Side-chain changes in an antibody Fv directed at an aminoglycoside phosphotransferase

An arginine flanked by asparagine and tyrosine stood at the heart of the target site, on an Actinomycetes aminoglycoside phosphotransferase, in a strand surrounded by acidic loops. All structures and binding outcomes were computed, and none was checked by experiment.

Target sequence: MNSESIKRWLDAVGVPGEVVSVGSETDNAWCLLRTEDEGQDGEVAWEVFWREQGNRYDWARFTNEQVACHYLFGRLAWAQVARGAVGVLP

Starting Fv: VH: QVQLVQSGAEVKKPGASVKVSCKASGFTFTRYYMHWVRQAPGQRLEWMGWINPRDGETIYDAKFQGRVTITRDTSASTAYMELSSLRSEDTAVYYCARQSNSTNFDTVWGQGTLVTVSS VL: DIVMTQSPDSLAVSLGERATINCKSSQSVYHKSSGKNLLAWYQQKPGQPPKLLIYWASKRESGVPDRFSGSGSGTDFTLTISSLQAEDVAVYYCKQDYGDYTFGGGTKVEIK

Structure prediction before any mutation:
């Protein structure tokens, strides 16, 4: 699972595509971003957060793409399990 | 050392424009929203807008919509605020500030830039 | 817009005594999904930018002395300086981040 495939896997567990934004920031969405550090030799980070009215919630930074993707998937898939949407039709 | 360094004081006539720069150092410029806030003499702080340096997205306060333009140059780690059609009531100290990703409040501030608009 | 109203406009307090500053928002600034009151207190000394003291109504920013504390929720908030020091002479602002970004009118704290 990587940033190119994560939305397909989230769709499989009933997470609507519009609440997830990969590669760009959108209000009222979980954002997954790749950021290169400037002036520090181009270190790459993967950032995950919920964005609402220009505020970032549960902001997390990872150095590995697949770790970031599994973190986001785990949060959203667990939310689907907790509300009873996974394992039965939503 | 995390810091924001702003351009120097400006004196302008009514109807002119001003562009204030804010150079970031000690942190990844594209990771943090940059706010612009002004303070007229003896008055409260007034939020003008913010920019996401990563993609250039901006949000402006309605009071400044149409007169303010916030931009950035990522290769220079610098944000800019331009205010046009200046009036005497635009005389203020203009601040840039970095939004915390942990709390969303502004934790790093520039030193401020005095803009004086006089006829 | 969420209007932030501070009281008093100015306050004179003897060294070592308690200073109490109030801030009231026109709407609740409690963000339910995060469980945070989206309110901060800033200190501003003449010729300086604001400095963050308190965030989420009651959490002290790193490096801020223990004599500063914040309390309140929803619409009513208080900043307390438990034992006023000479270096605490400043204007104090509350700020909300819930709907937009608005500051209170400020409270000037002076030595009595």

Binder residues carry a VH or VL label and target residues carry none, with numbering sequential along each chain. Initially, VH R31, VH Y33, VH N101 and VH N104 surrounded that arginine, R56, while CDR-H2 met E25 and R51, and CDR-L1 met E52 and Y57. Each variant was built on and compared with the best design so far, the incumbent.

VH N52D + VH R54Y + VL S34G + VL L38F was expected to lower affinity sharply. In the incumbent, VH N52 hydrogen-bonded to E25 and VH R54 to the G23 backbone, while VL S34 rested on Y57 and VL L38 grazed it. The variant could not be placed reliably on the target, so its contacts were unknown.

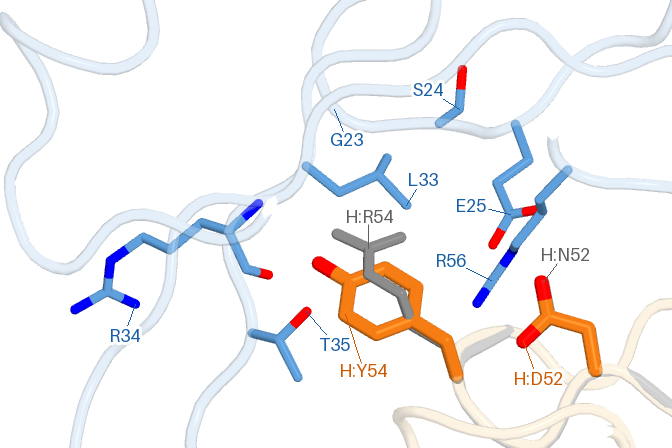
VH R54Y + VH N52D, overlaid on the earlier pose near G23, E25 and L33, with old side chains gray, new ones orange and target residues blue. Each close-up shows one of several predicted models, with close polar atoms joined by dashes; the discussion ignores those that don't recur across predictions.

For VH R54Y alone, predicted affinity was severely compromised. The CDR-H2 arginine had lain against L33 while reaching the G23 backbone, and tyrosine gave no dependable binding mode. A flexible, positive side chain probably suited this spot near acidic E25 better than a rigid ring.

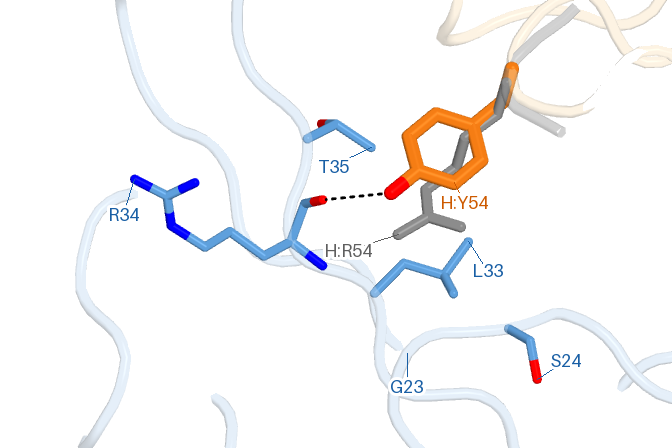
VH R54Y beside G23, S24 and L33.

VH G26A + VH N52H + VH N104D + VL S34D was evaluated, and the computed call was strongly unfavorable. VH G26 had made no lasting contact, but the other changes replaced partners of E25, the R56 backbone and Y57. No credible complex emerged, and no single change could be blamed.

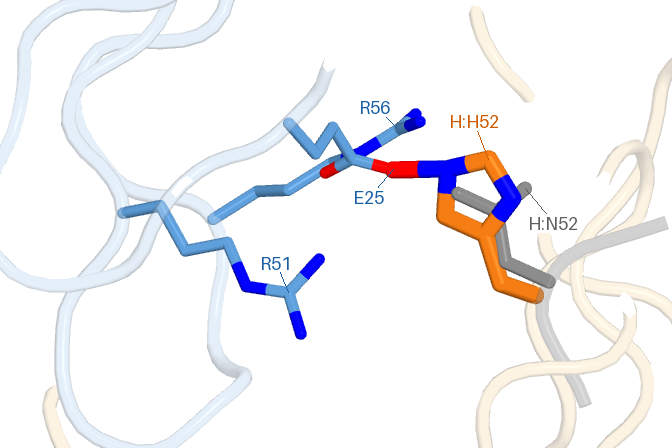
VH N52H among E25, R51 and R56.

VH R31S + VL Y98L, placed in the incumbent, seemed favorable to modelled binding. In CDR-H1, serine exchanged salt bridges with D37 and E47 for a hydrogen bond to E47, kept the backbone bond to R56, and removed a positive charge near R61. The CDR-L3 leucine only brushed the target, although VH Q99 and VL Y101 gained contacts with N55, and VL L38 with Y57. The contributions were inseparable, and both changes were carried forward.

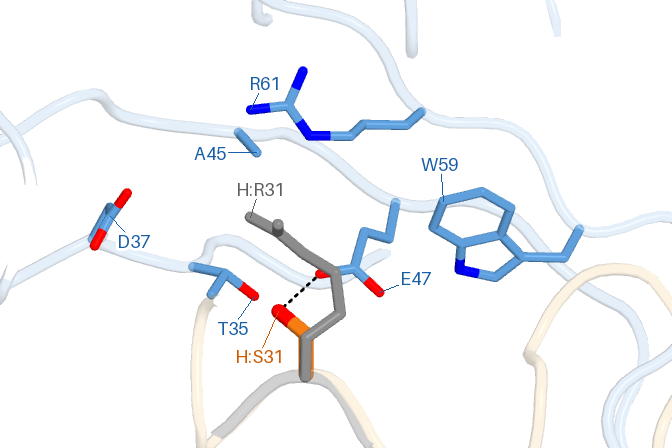
VH R31S near D37, E47, W59 and R61.

The VH N104G + VL L98I variant was predicted to bind far less avidly than the incumbent. Glycine lost the hydrogen bond from CDR-H3 to the R56 backbone, whereas isoleucine stayed at the fringe near Q53. The missing bond, perhaps with a looser loop, was the likelier cause.

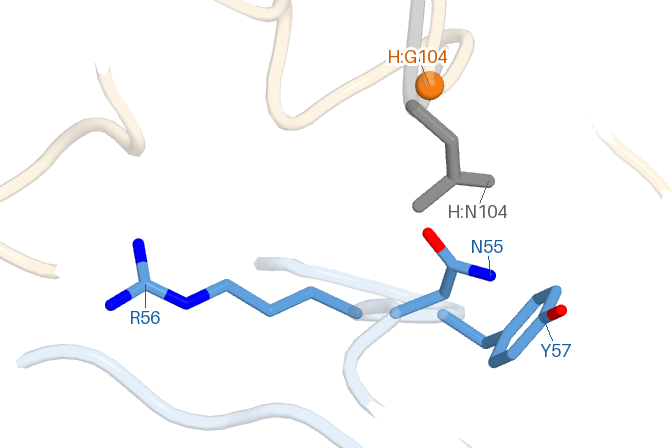
VH N104G alongside N55, R56 and Y57.

VL Y101R was expected to raise affinity. The CDR-L3 tyrosine had leaned on N55 and hydrogen-bonded to it. Arginine kept a bond to N55 and also reached the backbone of Q53 and G54, while VH W50 gained contacts with R51 and the G54 backbone. The guanidinium group's hydrogen-bond donors plausibly matched the carbonyls of this loop, and the change was retained.

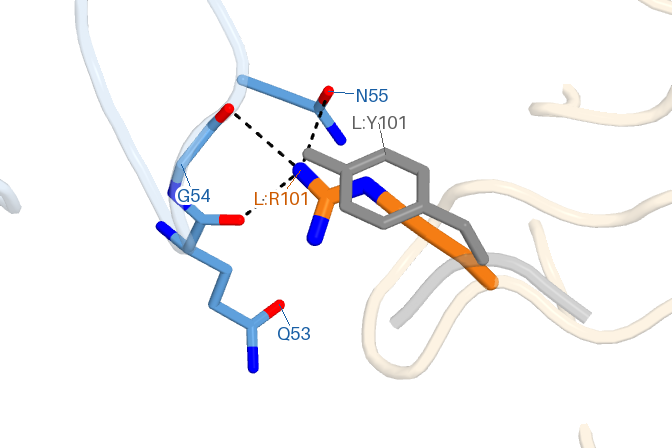
VL Y101R beside Q53, G54 and N55.

For VH S31N + VH N101G + VL H31Y, predicted affinity was heavily compromised. VH N31 bonded to E36 and E38 instead of R56. Glycine gave up the side-chain bond to R56 and packing against W59, making a backbone bond to W59 instead, and VL Y31 stayed on Y57 but lost E52. The new contacts apparently did not repay these losses.

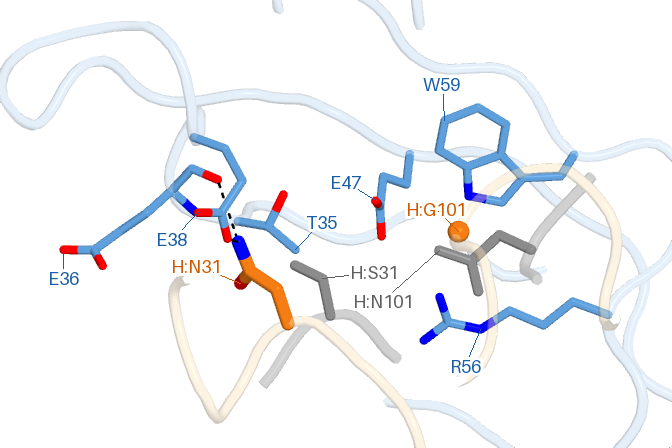
VH S31N + VH N101G near E36, E38, R56 and W59.

VH Y33M + VH N52Y + VH N104Y was assessed, and the prediction was strongly unfavorable. The original side chains had supplied hydrogen bonds to E25 and R56. Rings in place of the small asparagines may have crowded the interface, but the modelled complex was too uncertain to show this.

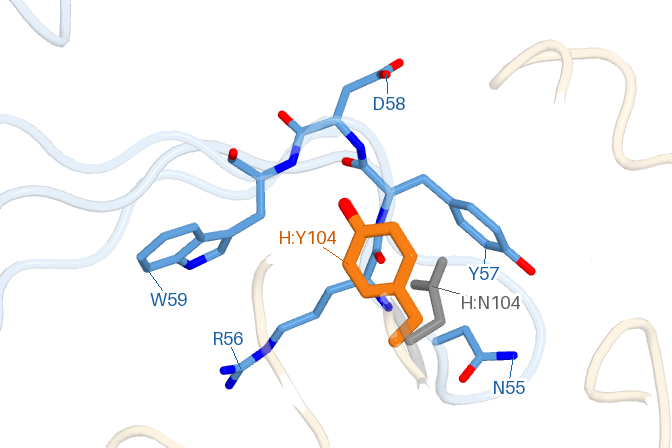
VH N104Y, overlaid on the earlier pose, beside N55, R56, Y57 and W59.

VH S31R + VL S33K + VL L38M appeared favorable to predicted binding. The restored arginine bridged D37 and E47 again, despite nearby R61. VL K33 lay against W30 and W50, which serine had not reached, and VL M38 maintained the contact with Y57. Lysine's long hydrocarbon stem can suit tryptophan faces, but its share of the gain was not isolated. All three changes were kept, so both serine and arginine at VH position 31 had featured in improvements.

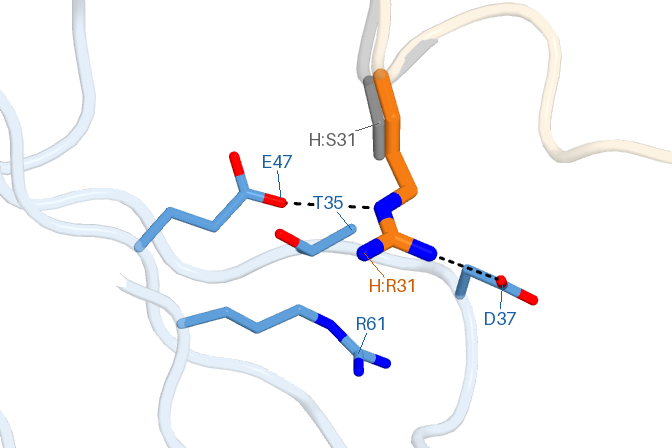
VH S31R near D37, E47 and R61.

The VH F27N + VH D106P + VL K59N + VL D100T variant was predicted to bind more avidly than the incumbent. Unlike the phenylalanine, VH N27 in CDR-H1 settled against E38 and hydrogen-bonded to its backbone. The other positions made no persistent contact before or after, though they may have acted through loop shape or charge. VH R31 switched from E47 to E43, and VL K36 gained a salt bridge to D58. All four changes were adopted.

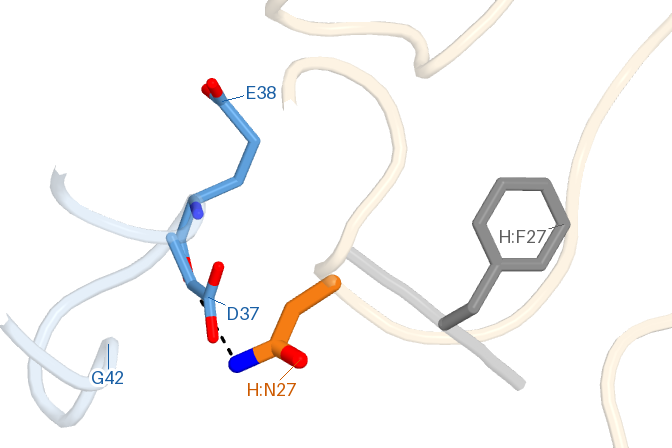
VH F27N near D37, E38 and G42, with the old binder overlaid on the new pose.

VL L98F was expected to leave affinity essentially intact. Like leucine, phenylalanine merely skimmed Q53 and Y57, adding a glancing touch on N55. This peripheral position seemed to offer a larger ring little to bury, and leucine stayed.

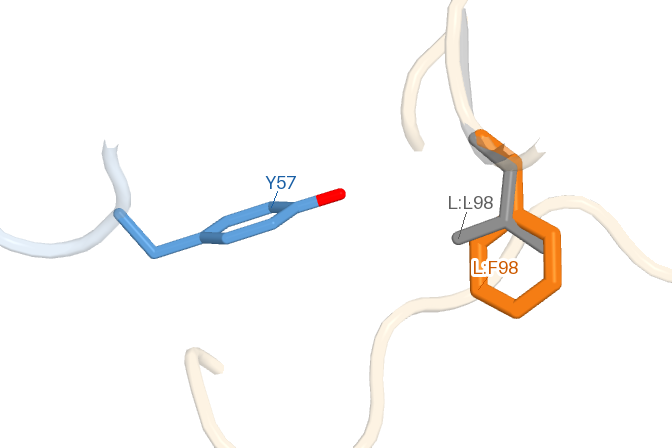
VL L98F beside Y57.

For VL K33N + VL G99R, predicted affinity was about unaltered. Asparagine withdrew from W30 and W50, while the CDR-L3 arginine made firmer contact with Q53 than glycine had. Either the effects cancelled or both were small, and the incumbent stood.

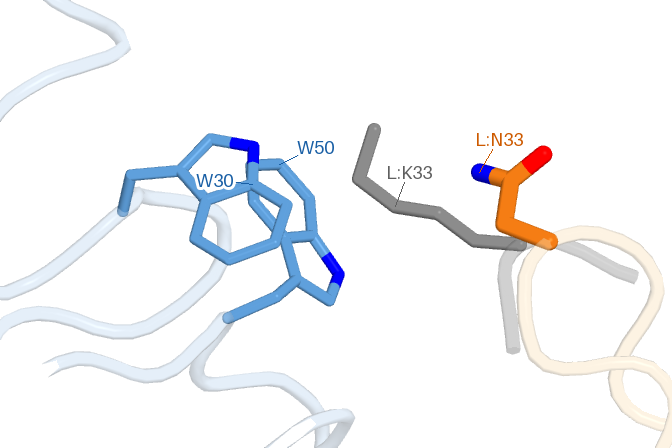
VL K33N near target W30 and W50.

VH Y33I was evaluated, and the computed call was neutral. Isoleucine lost the tyrosine's hydrogen bonds to E25 and R56 but lay against G54 and R56. VH N52 picked up a bond to R56 and VH R54 a salt bridge to E47, suggesting that neighbors could compensate. The change was not adopted.

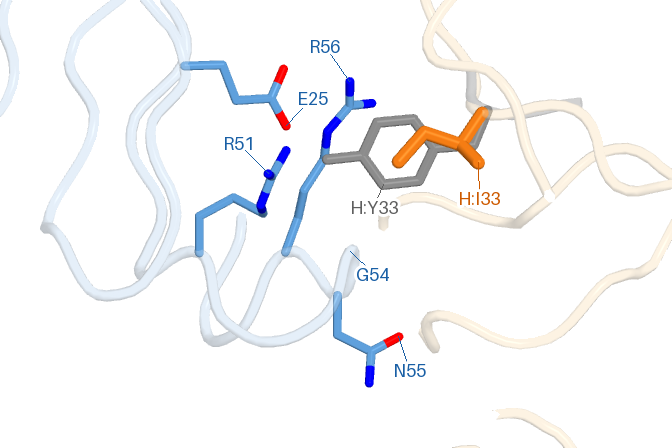
VH Y33I among E25, G54 and R56.

VH Q99N + VH N104F + VL L98I seemed unfavorable to modelled binding. The shorter VH N99 no longer reached N55, and VH F104 covered N55 and R56 without bonding to the backbone. VL I98 remained marginal. Bonds from VH R31 to R56 and VH N52 to E25 also disappeared, so added packing apparently did not replace polar contacts.

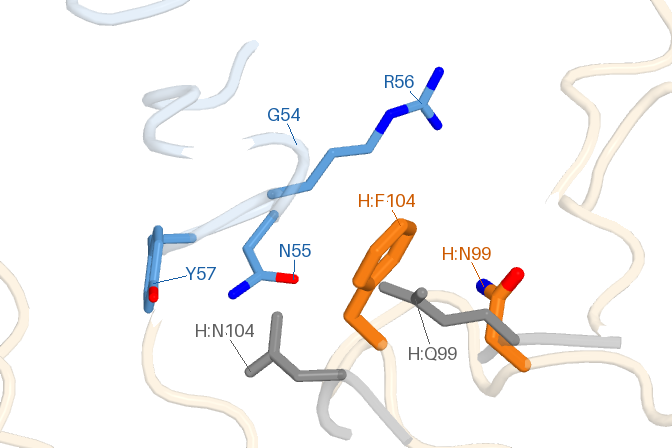
VH N104F + VH Q99N alongside N55, R56 and Y57.

The VH N52D + VH N104T variant was predicted to bind far less avidly. Aspartate formed a salt bridge with R56 but set a negative charge beside E25, where asparagine had made a hydrogen bond. Threonine touched R56 without bonding to its backbone. The repulsion, the lost bonds or both could have been responsible.

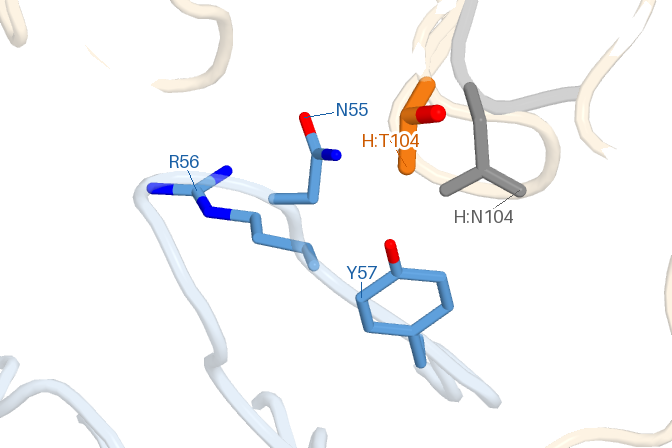
VH N104T beside N55, R56 and Y57.

VH T28R + VL H31K + VL S34T was expected to lower affinity. VH R28 turned a faint contact with D37 into a salt bridge, VL K31 replaced histidine's hydrogen bond to E52 with another, and VL T34 stayed on Y57. These local contacts did not explain the decline, although salt bridges to E43 and D58 and a bond to N55 were lost elsewhere.

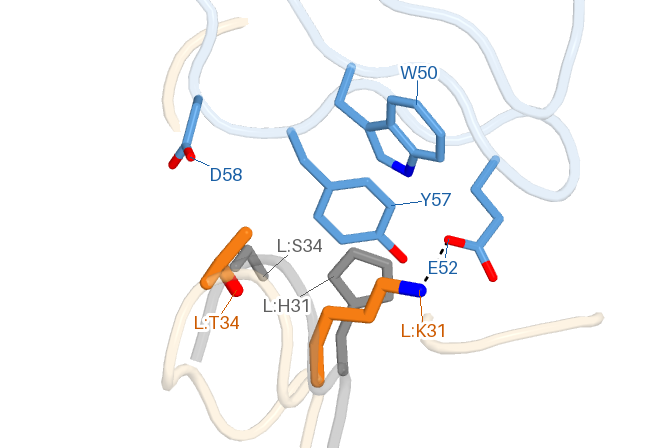
VL H31K + VL S34T near E52, Y57 and D58.

For VH N27Q + VH N101W + VH N104H + VL K33I, predicted affinity was compromised. Glutamine moved from E38 to Q40, tryptophan lost the bond to R56 and scarcely met W59, and isoleucine reached W50 but not W30. Histidine preserved the bond to the R56 backbone, so that bond alone did not protect the variant.

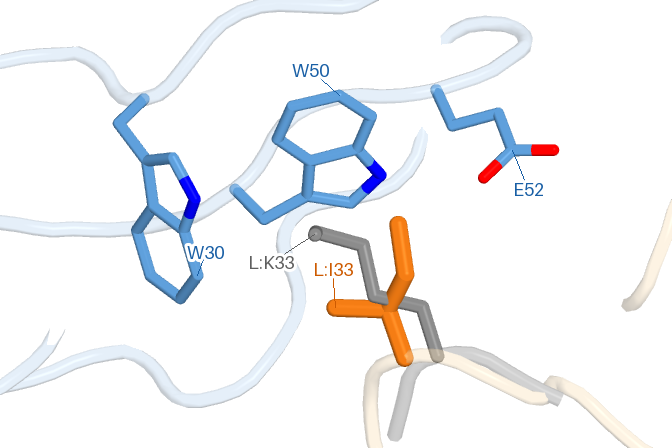
VL K33I near target W30, W50 and E52.

The best design overall carried VH F27N + VH D106P + VL S33K + VL L38M + VL K59N + VL Y98L + VL D100T + VL Y101R. Its interface was modelled with confidence, and its predicted binding was far better than that of the starting Fv.

Final Fv: VH: QVQLVQSGAEVKKPGASVKVSCKASGNTFTRYYMHWVRQAPGQRLEWMGWINPRDGETIYDAKFQGRVTITRDTSASTAYMELSSLRSEDTAVYYCARQSNSTNFPTVWGQGTLVTVSS VL: DIVMTQSPDSLAVSLGERATINCKSSQSVYHKKSGKNMLAWYQQKPGQPPKLLIYWASNRESGVPDRFSGSGSGTDFTLTISSLQAEDVAVYYCKQDLGTRTFGGGTKVEIK

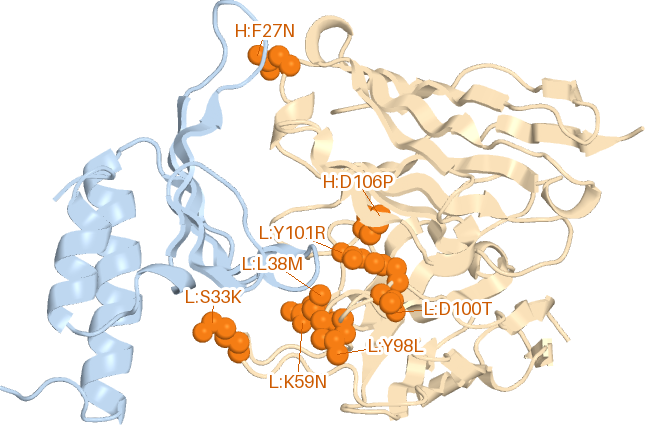
The final complex, with the target pale blue, the binder pale orange and side chains that differ from the start as orange spheres.

The predictions favored a binder that lined the target from Q53 to R56 with hydrogen-bonding side chains, particularly toward its backbone. Arginine at VL 101 was the clearest gain, accompanied by tryptophan at VH 50, glutamine at VH 99 and asparagines at VH 101 and VH 104. Near E25 they favored arginine at VH 54 and, less directly, a neutral amide at VH 52. Around this core, VH N27 and VH R31 held the acidic loop bearing D37 and E38, VH E57 paired with R51, and CDR-L1 covered Y57 while bonding to E52 and D58.

VH 33 tolerated isoleucine and VL 98 tolerated phenylalanine. The predictions argued against tyrosine at VH 54, an acid beside E25, and adding salt bridges at the expense of existing ones. They also disfavored every variant that replaced VH N52, VH N101 or VH N104, although those replacements always came with other changes.